Biochemist: What surface of the target does this binder cover?

Structural biologist: Mainly an exposed proline-tryptophan-cysteine loop and the start of the next helix, on the thioredoxin domain of rice protein disulfide isomerase-like 1-5. The 85-residue minibinder meets it with its second and third helices. Every structure and binding outcome here is computed by a prediction model, not measured.

Biochemist: The target sequence is: LLEGTLPPYFRSEPVPEEKGPIEKVVGRTFDSSVLESPQNVFLEVHAPWCVDCEAISKNVEKLAKHFNDLGQTNLKFARIDASVNEHPKLQINNYPTLLLYPAQDKSNPIKLSKKSNLKDMAKFVKEKLQ

The binder starts as: GEEEREENETEEERERRLYEMYMMILAKEMTRHAVSRLKKMKNVKEMKKYEKKFMKRLKKHGFPKSIKLLFLLIFRIMILLKANS

The predicted pose of the binder on its target:
């Protein structure tokens, strides 16, 4: 009991002071920002070694701007660096992974194809916001 | 008897060992990902372009020198195999 026999806690970065159209989610905020959010959540899961992630992140930013311009208040865009943030309900090992968590069914996130172009992603997300 | 030294790790030594173990697990995942991507590439030019981007990201994100050297070796091997196929 005297020398850290307890299991390690799940890793998390410090909670950020978020600014901008896409919320940075960390291990400690995954519950509140994603699972418990009343909004639909579009989550990008990325890692630092992922070469494709920069291009995908830029497309996600364009998608977020698109829905913001449409006045969609029931959709939140978020991203998480899975190499330094862990959560028991987020077990992804292929990057990038794009997930849509419906407001009414956070237990069944929908995985989007990273091969879809921006137009097709926007159409798919809009159909799921109902 | 012989002097028995308590072989307890300092907290810093334990954290370093846990970090090293995590980095080895991560390196295995990174290798699988990179090799899978390289196998799908049609030519050496694509592989070298990918290598440049991959290594730049490892540097940007502060990966240990041992990990960077591992991937330099992996890329050299994979590129050589493609060039000789």

The first trial combines Asn8Gly and Arg57Lys. Do they strengthen the binder's hold?

Structural biologist: The binder's Asn8 sits in a loop without steady target contact. Arg57, on helix 3, hydrogen-bonds to the backbone of the target's Pro48 and Cys50, rests against Cys50 and Val51, and forms a salt bridge with Glu54. Predicted binding gets weaker. No reliable pose emerges, so I can only suggest that lysine fails to reproduce arginine's hydrogen bonding in this setting.

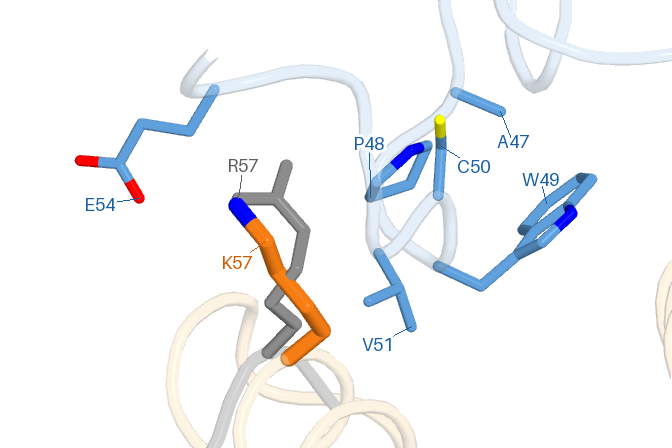
Arg57Lys beside target residues Pro48 to Val51 and Glu54, with the old side chain gray, the new one orange and the target blue. These views use one predicted model apiece and draw its polar contacts as dashes; the text goes by what most predictions agree on, which may be fewer bonds.

Biochemist: Does Phe54Tyr with Arg57Phe reduce binding?

Structural biologist: The binder's Phe54, also on helix 3, lies against the target's Trp49 and Val51, while Arg57 holds the loop backbone and Glu54. Yes, predicted binding falls sharply, and the placement is uncertain. Phenylalanine has neither charge nor a side-chain hydrogen-bond donor, though tyrosine's added hydroxyl could also be responsible.

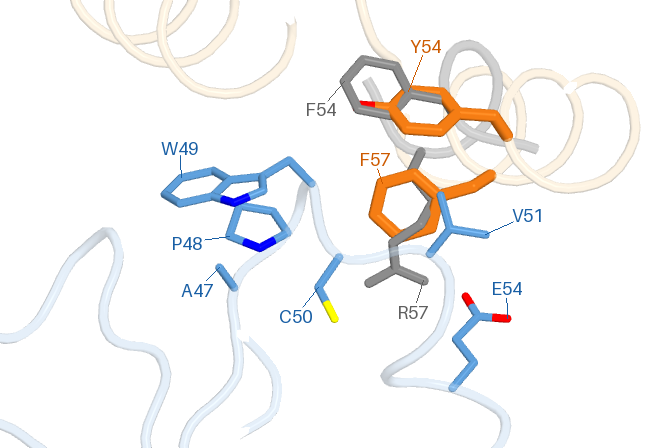
Arg57Phe and Phe54Tyr near the target's Pro48, Trp49, Val51 and Glu54.

Biochemist: Would ordering Arg37Ser with His61Trp give me a better binder?

Structural biologist: Arg37, on helix 2, pairs with the target's Asp52, and His61, on helix 3, leans on Pro48. The prediction is a worse binder, without a dependable pose. Serine cannot make that salt bridge, and tryptophan may be too bulky beside the proline.

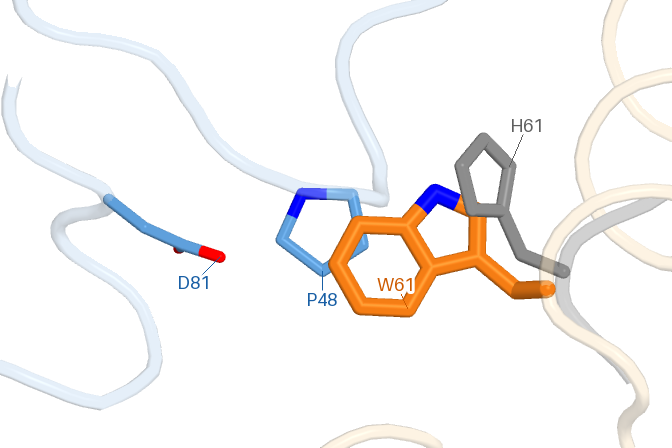
His61Trp with the target's Pro48 and Asp81.

Biochemist: Do Met30Leu and Lys53Asn tighten the grip?

Structural biologist: Met30 reaches from helix 2 to the target's Trp49, and Lys53 lies against Val51 from helix 3. No, modelled binding is much weaker, and the binder cannot be placed confidently. Branched leucine may fit the tryptophan less well than flexible methionine, and asparagine offers less nonpolar surface than lysine's long stem.

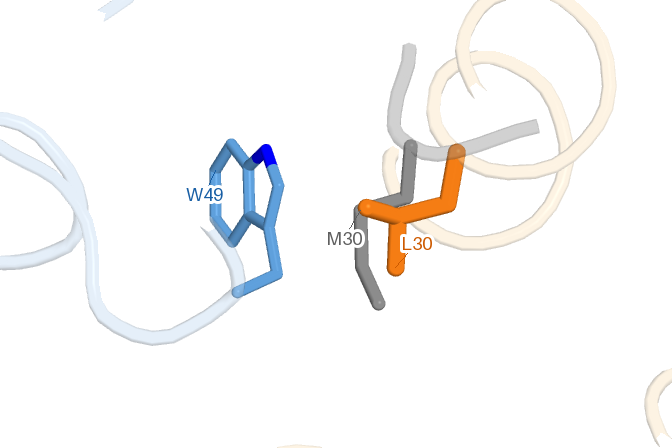
Met30Leu beside the target's Trp49, with the variant laid onto the earlier design's pose.

Biochemist: Do Leu26Thr and Arg57Gln cost any binding?

Structural biologist: Leu26, on helix 2, also touches the target's Trp49, and Arg57 has its backbone bonds and Glu54 pairing. Yes, predicted binding drops. With no trustworthy pose, I can only infer that threonine is too short, or that removing the charge at 57 matters.

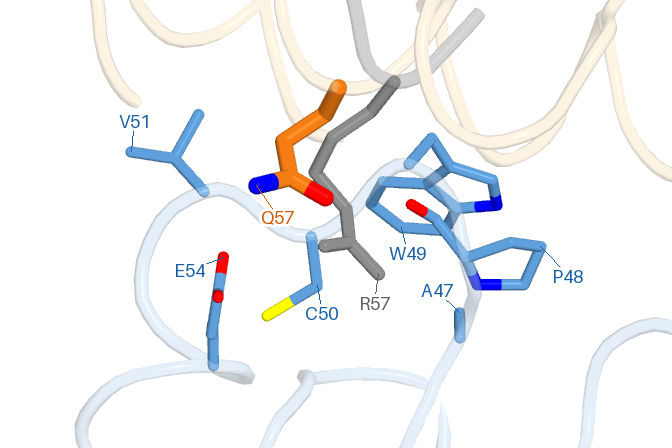
Arg57Gln near the target's Pro48, Cys50, Val51 and Glu54.

Biochemist: Would Leu26Glu with Phe63Tyr be a better binder to order?

Structural biologist: Leu26 rests on the target's Trp49, and Phe63, in a binder loop, rests on Pro48. Yes, it is predicted to be better, and it becomes the parent sequence. Glu26 still lies against Trp49, while Tyr63 only grazes Pro48 and Trp49. Arg57 gains contact with Trp49, and the binder's Tyr22 loses its hydrogen bond to the Ser83 backbone. Glutamate may suit a ring with both a nonpolar face and an NH donor, but the two mutations share the credit.

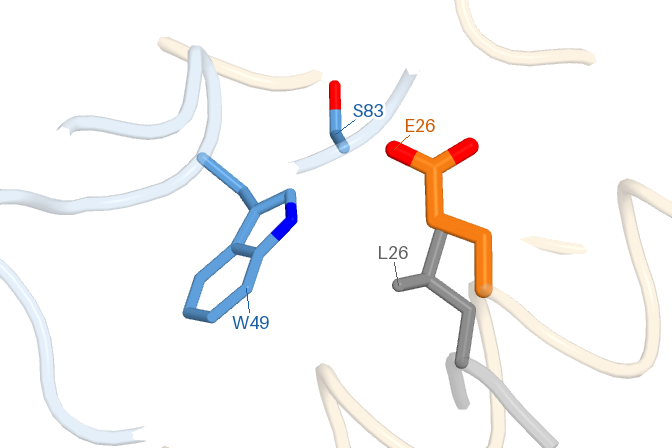
Leu26Glu with the target's Trp49 and Ser83.

Biochemist: On that parent, do His33Gln and Arg57Lys strengthen binding?

Structural biologist: His33, on helix 2, touches the target's Trp49. Arg57 contacts Trp49 and Val51 alongside its polar bonds. No, computed binding gets weaker. Gln33 keeps Trp49 and adds a hydrogen bond to the Tyr95 backbone. Lys57 keeps Trp49 and the Glu54 salt bridge but loses Val51 and the backbone bonds, and the binder's Phe54 leaves Trp49. Those losses may outweigh the gain here.

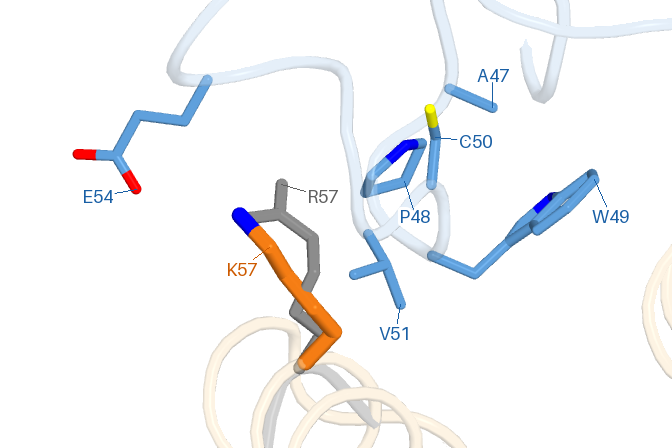
Arg57Lys alongside the target's Pro48 to Val51 and Glu54.

Biochemist: Does Arg32Ile with Arg57Trp reduce binding?

Structural biologist: Arg32, on helix 2, lies along the target's Asn93 and hydrogen-bonds to its backbone, while Arg57 engages the tryptophan loop and Glu54. Yes, the predicted loss is large, with no convincing pose. Isoleucine cannot donate that hydrogen bond, and a rigid, uncharged tryptophan may fit poorly at 57.

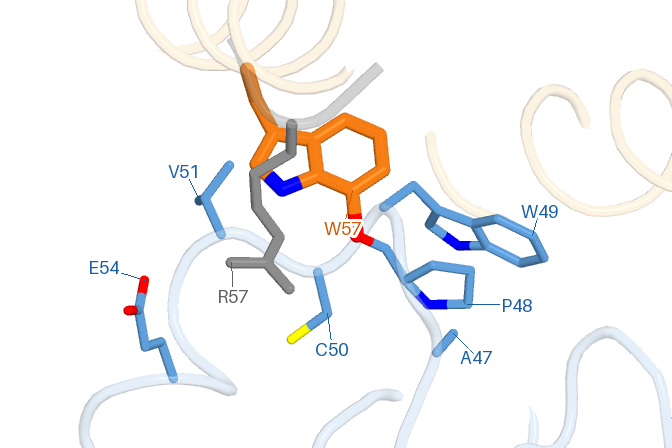
Arg57Trp near the target's Pro48, Trp49, Val51 and Glu54.

Biochemist: Would I get a better binder from Arg57Leu with Tyr63Val?

Structural biologist: Arg57 has those same partners, and Tyr63 brushes the target's Pro48 and Trp49. No, the model expects a worse one. Leu57 touches Trp49 and Val51 without the polar bonds, and Val63 makes no steady contact. The binder shifts, bringing its Tyr19 onto the target's Val84 and its Tyr22 into packing and hydrogen bonding with Tyr9. Those gains apparently do not compensate.

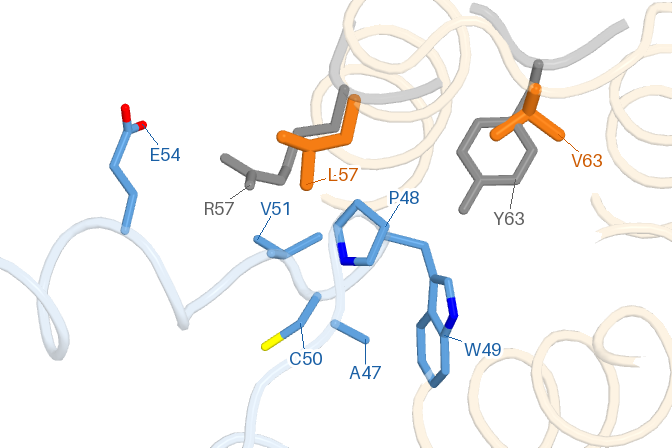
Arg57Leu and Tyr63Val with the target's Pro48, Trp49, Val51 and Glu54.

Biochemist: Do Glu20Met and Glu29Ile strengthen the hold?

Structural biologist: Both are on helix 2, where Glu20 has no steady partner and Glu29 skims the target's Trp49 and Tyr95. Predicted binding stays roughly where it was, so the parent sequence stands. Met20 also lacks a partner, while Ile29 settles against Trp49. Extra nonpolar contact there seems to bring little.

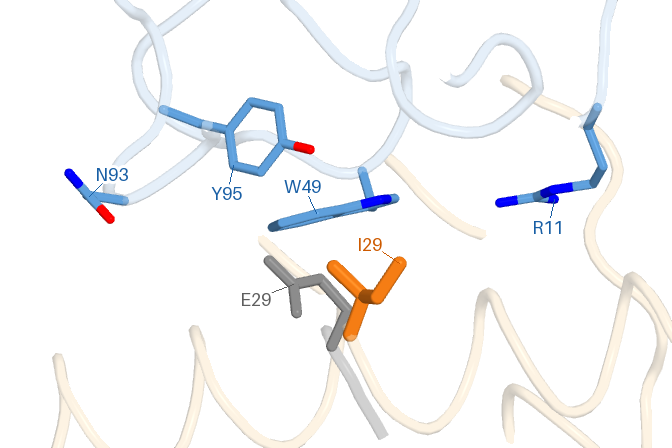
Glu29Ile among the target's Arg11, Trp49, Asn93 and Tyr95.

Biochemist: Do Ile25Lys and Lys40Glu weaken binding?

Structural biologist: Neither original residue, both on helix 2, steadily touches the target. No, predicted binding increases, and both mutations carry forward. Lys25 forms a salt bridge with the target's Glu86, while Glu40 remains out of contact. The new charge pair is the likeliest explanation, although this trial does not isolate it.

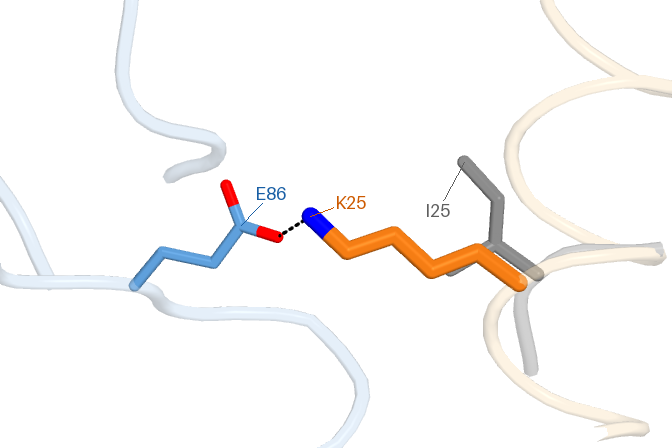
Ile25Lys and the target's Glu86.

Biochemist: Would adding His33Gln and Arg57Lys to this parent give me a better binder?

Structural biologist: His33 now touches the target's Trp49 and Tyr95. Arg57 still contacts Trp49 and Val51 and bonds to the loop backbone and Glu54. Yes, the prediction is a better binder, and this becomes the parent sequence. Gln33 keeps both aromatic contacts and hydrogen-bonds to the Tyr95 backbone. Lys57 lies along Trp49, Cys50 and Val51 without arginine's polar bonds, and the binder's Phe54 again leaves Trp49. The same pair hurt before Lys25 and Glu40 were present, so its effect seems to depend on context. The contacts do not fully explain the reversal.

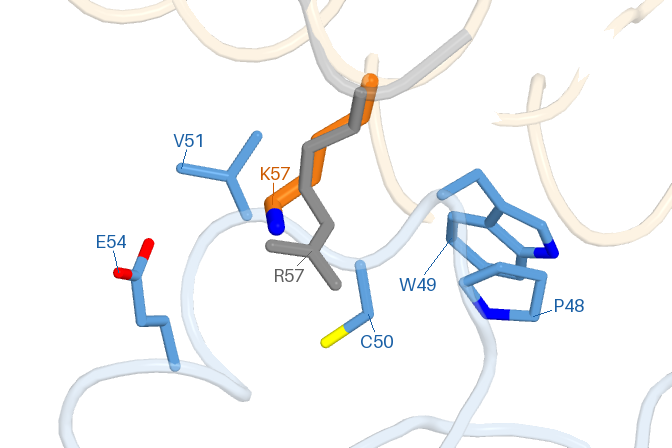
Arg57Lys with the target's Pro48, Trp49, Cys50, Val51 and Glu54.

Biochemist: Does Lys25Gln with Arg37Trp strengthen binding?

Structural biologist: Lys25 pairs with the target's Glu86, and Arg37 both lies against and pairs with Asp52. No, modelled binding gets much weaker. Gln25 hardly reaches Glu86, and Trp37 rests on Asp52 and Lys114 with no salt bridge. The binder's Glu29 also loses a hydrogen bond it makes to Tyr95 in the parent. Neutral side chains seem poor partners for these acidic sites.

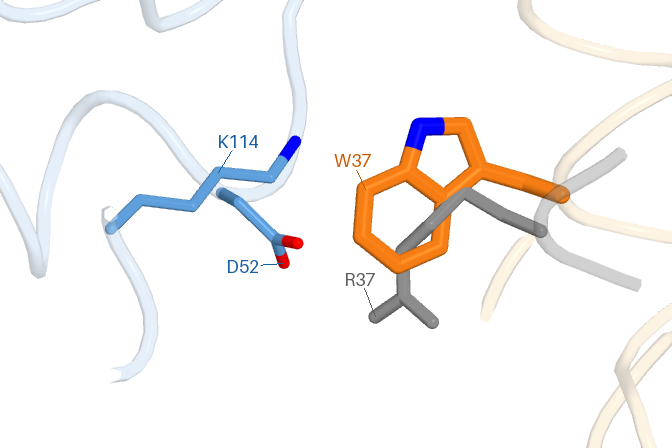
Arg37Trp beside the target's Asp52 and Lys114.

Biochemist: Do Glu3Asp and Met30Leu reduce binding?

Structural biologist: Glu3, on helix 1, has no steady target contact, and Met30 sits against the target's Trp49. Yes, predicted binding falls steeply, leaving no credible pose. Met30Leu has now accompanied large losses with different partners, which suggests methionine's shape matters, though it is never changed alone.

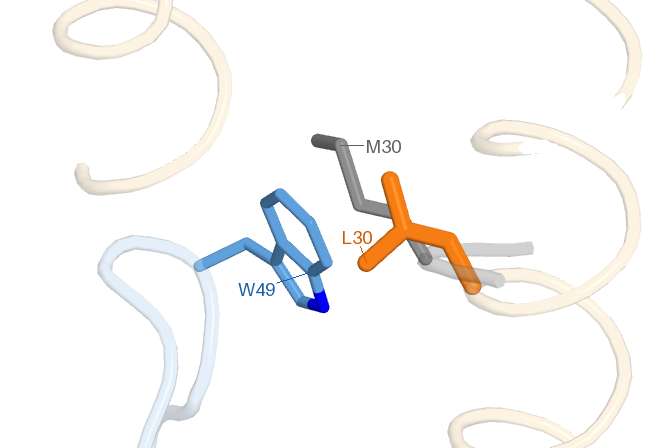
Met30Leu next to the target's Trp49.

Biochemist: Would ordering Glu26Gln with Leu58Phe get me a better binder?

Structural biologist: In this parent, Glu26 both rests on and hydrogen-bonds to the target's Trp49, which Leu58 on helix 3 only grazes. No, the prediction is a much worse binder. Gln26 keeps the hydrogen bond but packs against Ser83 instead, Phe58 has no steady target contact, and the binder's Glu29 moves against Trp49. These modest changes do not explain so large a drop. The lost charge may matter, or phenylalanine may crowd the binder's own fold.

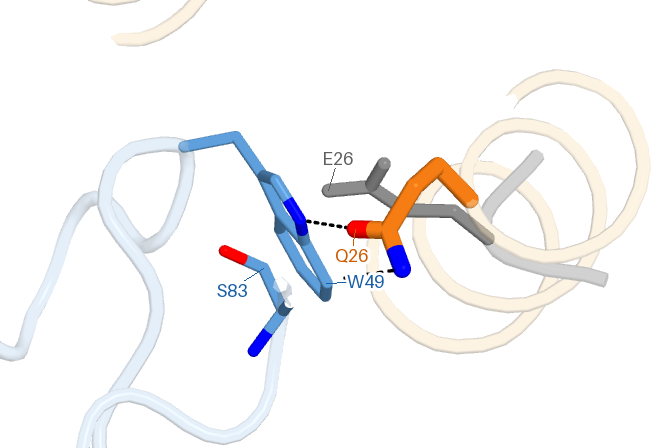
Glu26Gln with the target's Trp49 and Ser83.

Biochemist: Do Glu26Arg and Lys57Ile strengthen the hold?

Structural biologist: Glu26 has its packing and hydrogen bond with the target's Trp49, and Lys57 runs along Trp49, Cys50 and Val51. No, predicted binding is far weaker, and the pose is unresolved. Arginine replaces a hydrogen-bond acceptor with a positive donor, and isoleucine lacks lysine's reach and charge. Either could be responsible.

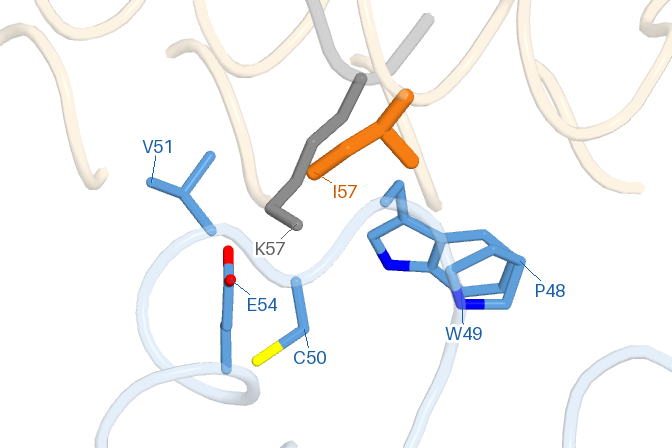
Lys57Ile near the target's Pro48 to Val51 and Glu54.

Biochemist: Which design comes out best overall?

Structural biologist: The one carrying Ile25Lys, Leu26Glu, His33Gln, Lys40Glu, Arg57Lys and Phe63Tyr. It is predicted to bind far better than the start, with a confidently modelled interface. Its sequence is: GEEEREENETEEERERRLYEMYMMKEAKEMTRQAVSRLKEMKNVKEMKKYEKKFMKKLKKHGYPKSIKLLFLLIFRIMILLKANS

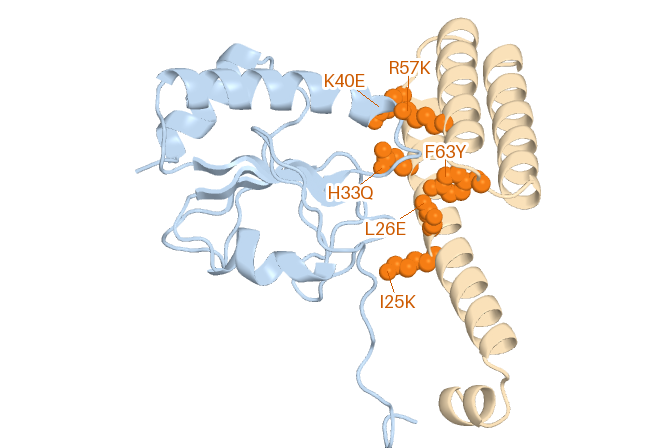
The whole final complex, with the target pale blue, the binder pale orange and side chains that differ from the start as orange spheres.

Biochemist: So what does this target want from a binder?

Structural biologist: The predictions favor surrounding the target's Trp49 with flexible side chains: methionine at binder position 30, glutamate at 26 to accept a hydrogen bond, and glutamine at 33, which also reaches the Tyr95 backbone. Position 57 suits a long, positive residue, with arginine or lysine preferred depending on the surrounding sequence. The binder's Tyr50, Lys53 and Phe54 cover the target's Val51, and His61 covers Pro48.

Around that center, they favor positive residues at binder positions 25 and 37, facing the target's Glu86 and Asp52. The binder's Arg32 and Glu29 add hydrogen bonds to Asn93 and Tyr95. They disfavor leucine at 30, uncharged residues at 57, replacing Glu26 with glutamine or arginine, and giving up the flanking salt bridges. Because the mutations come in pairs, each preference for an individual position remains an inference.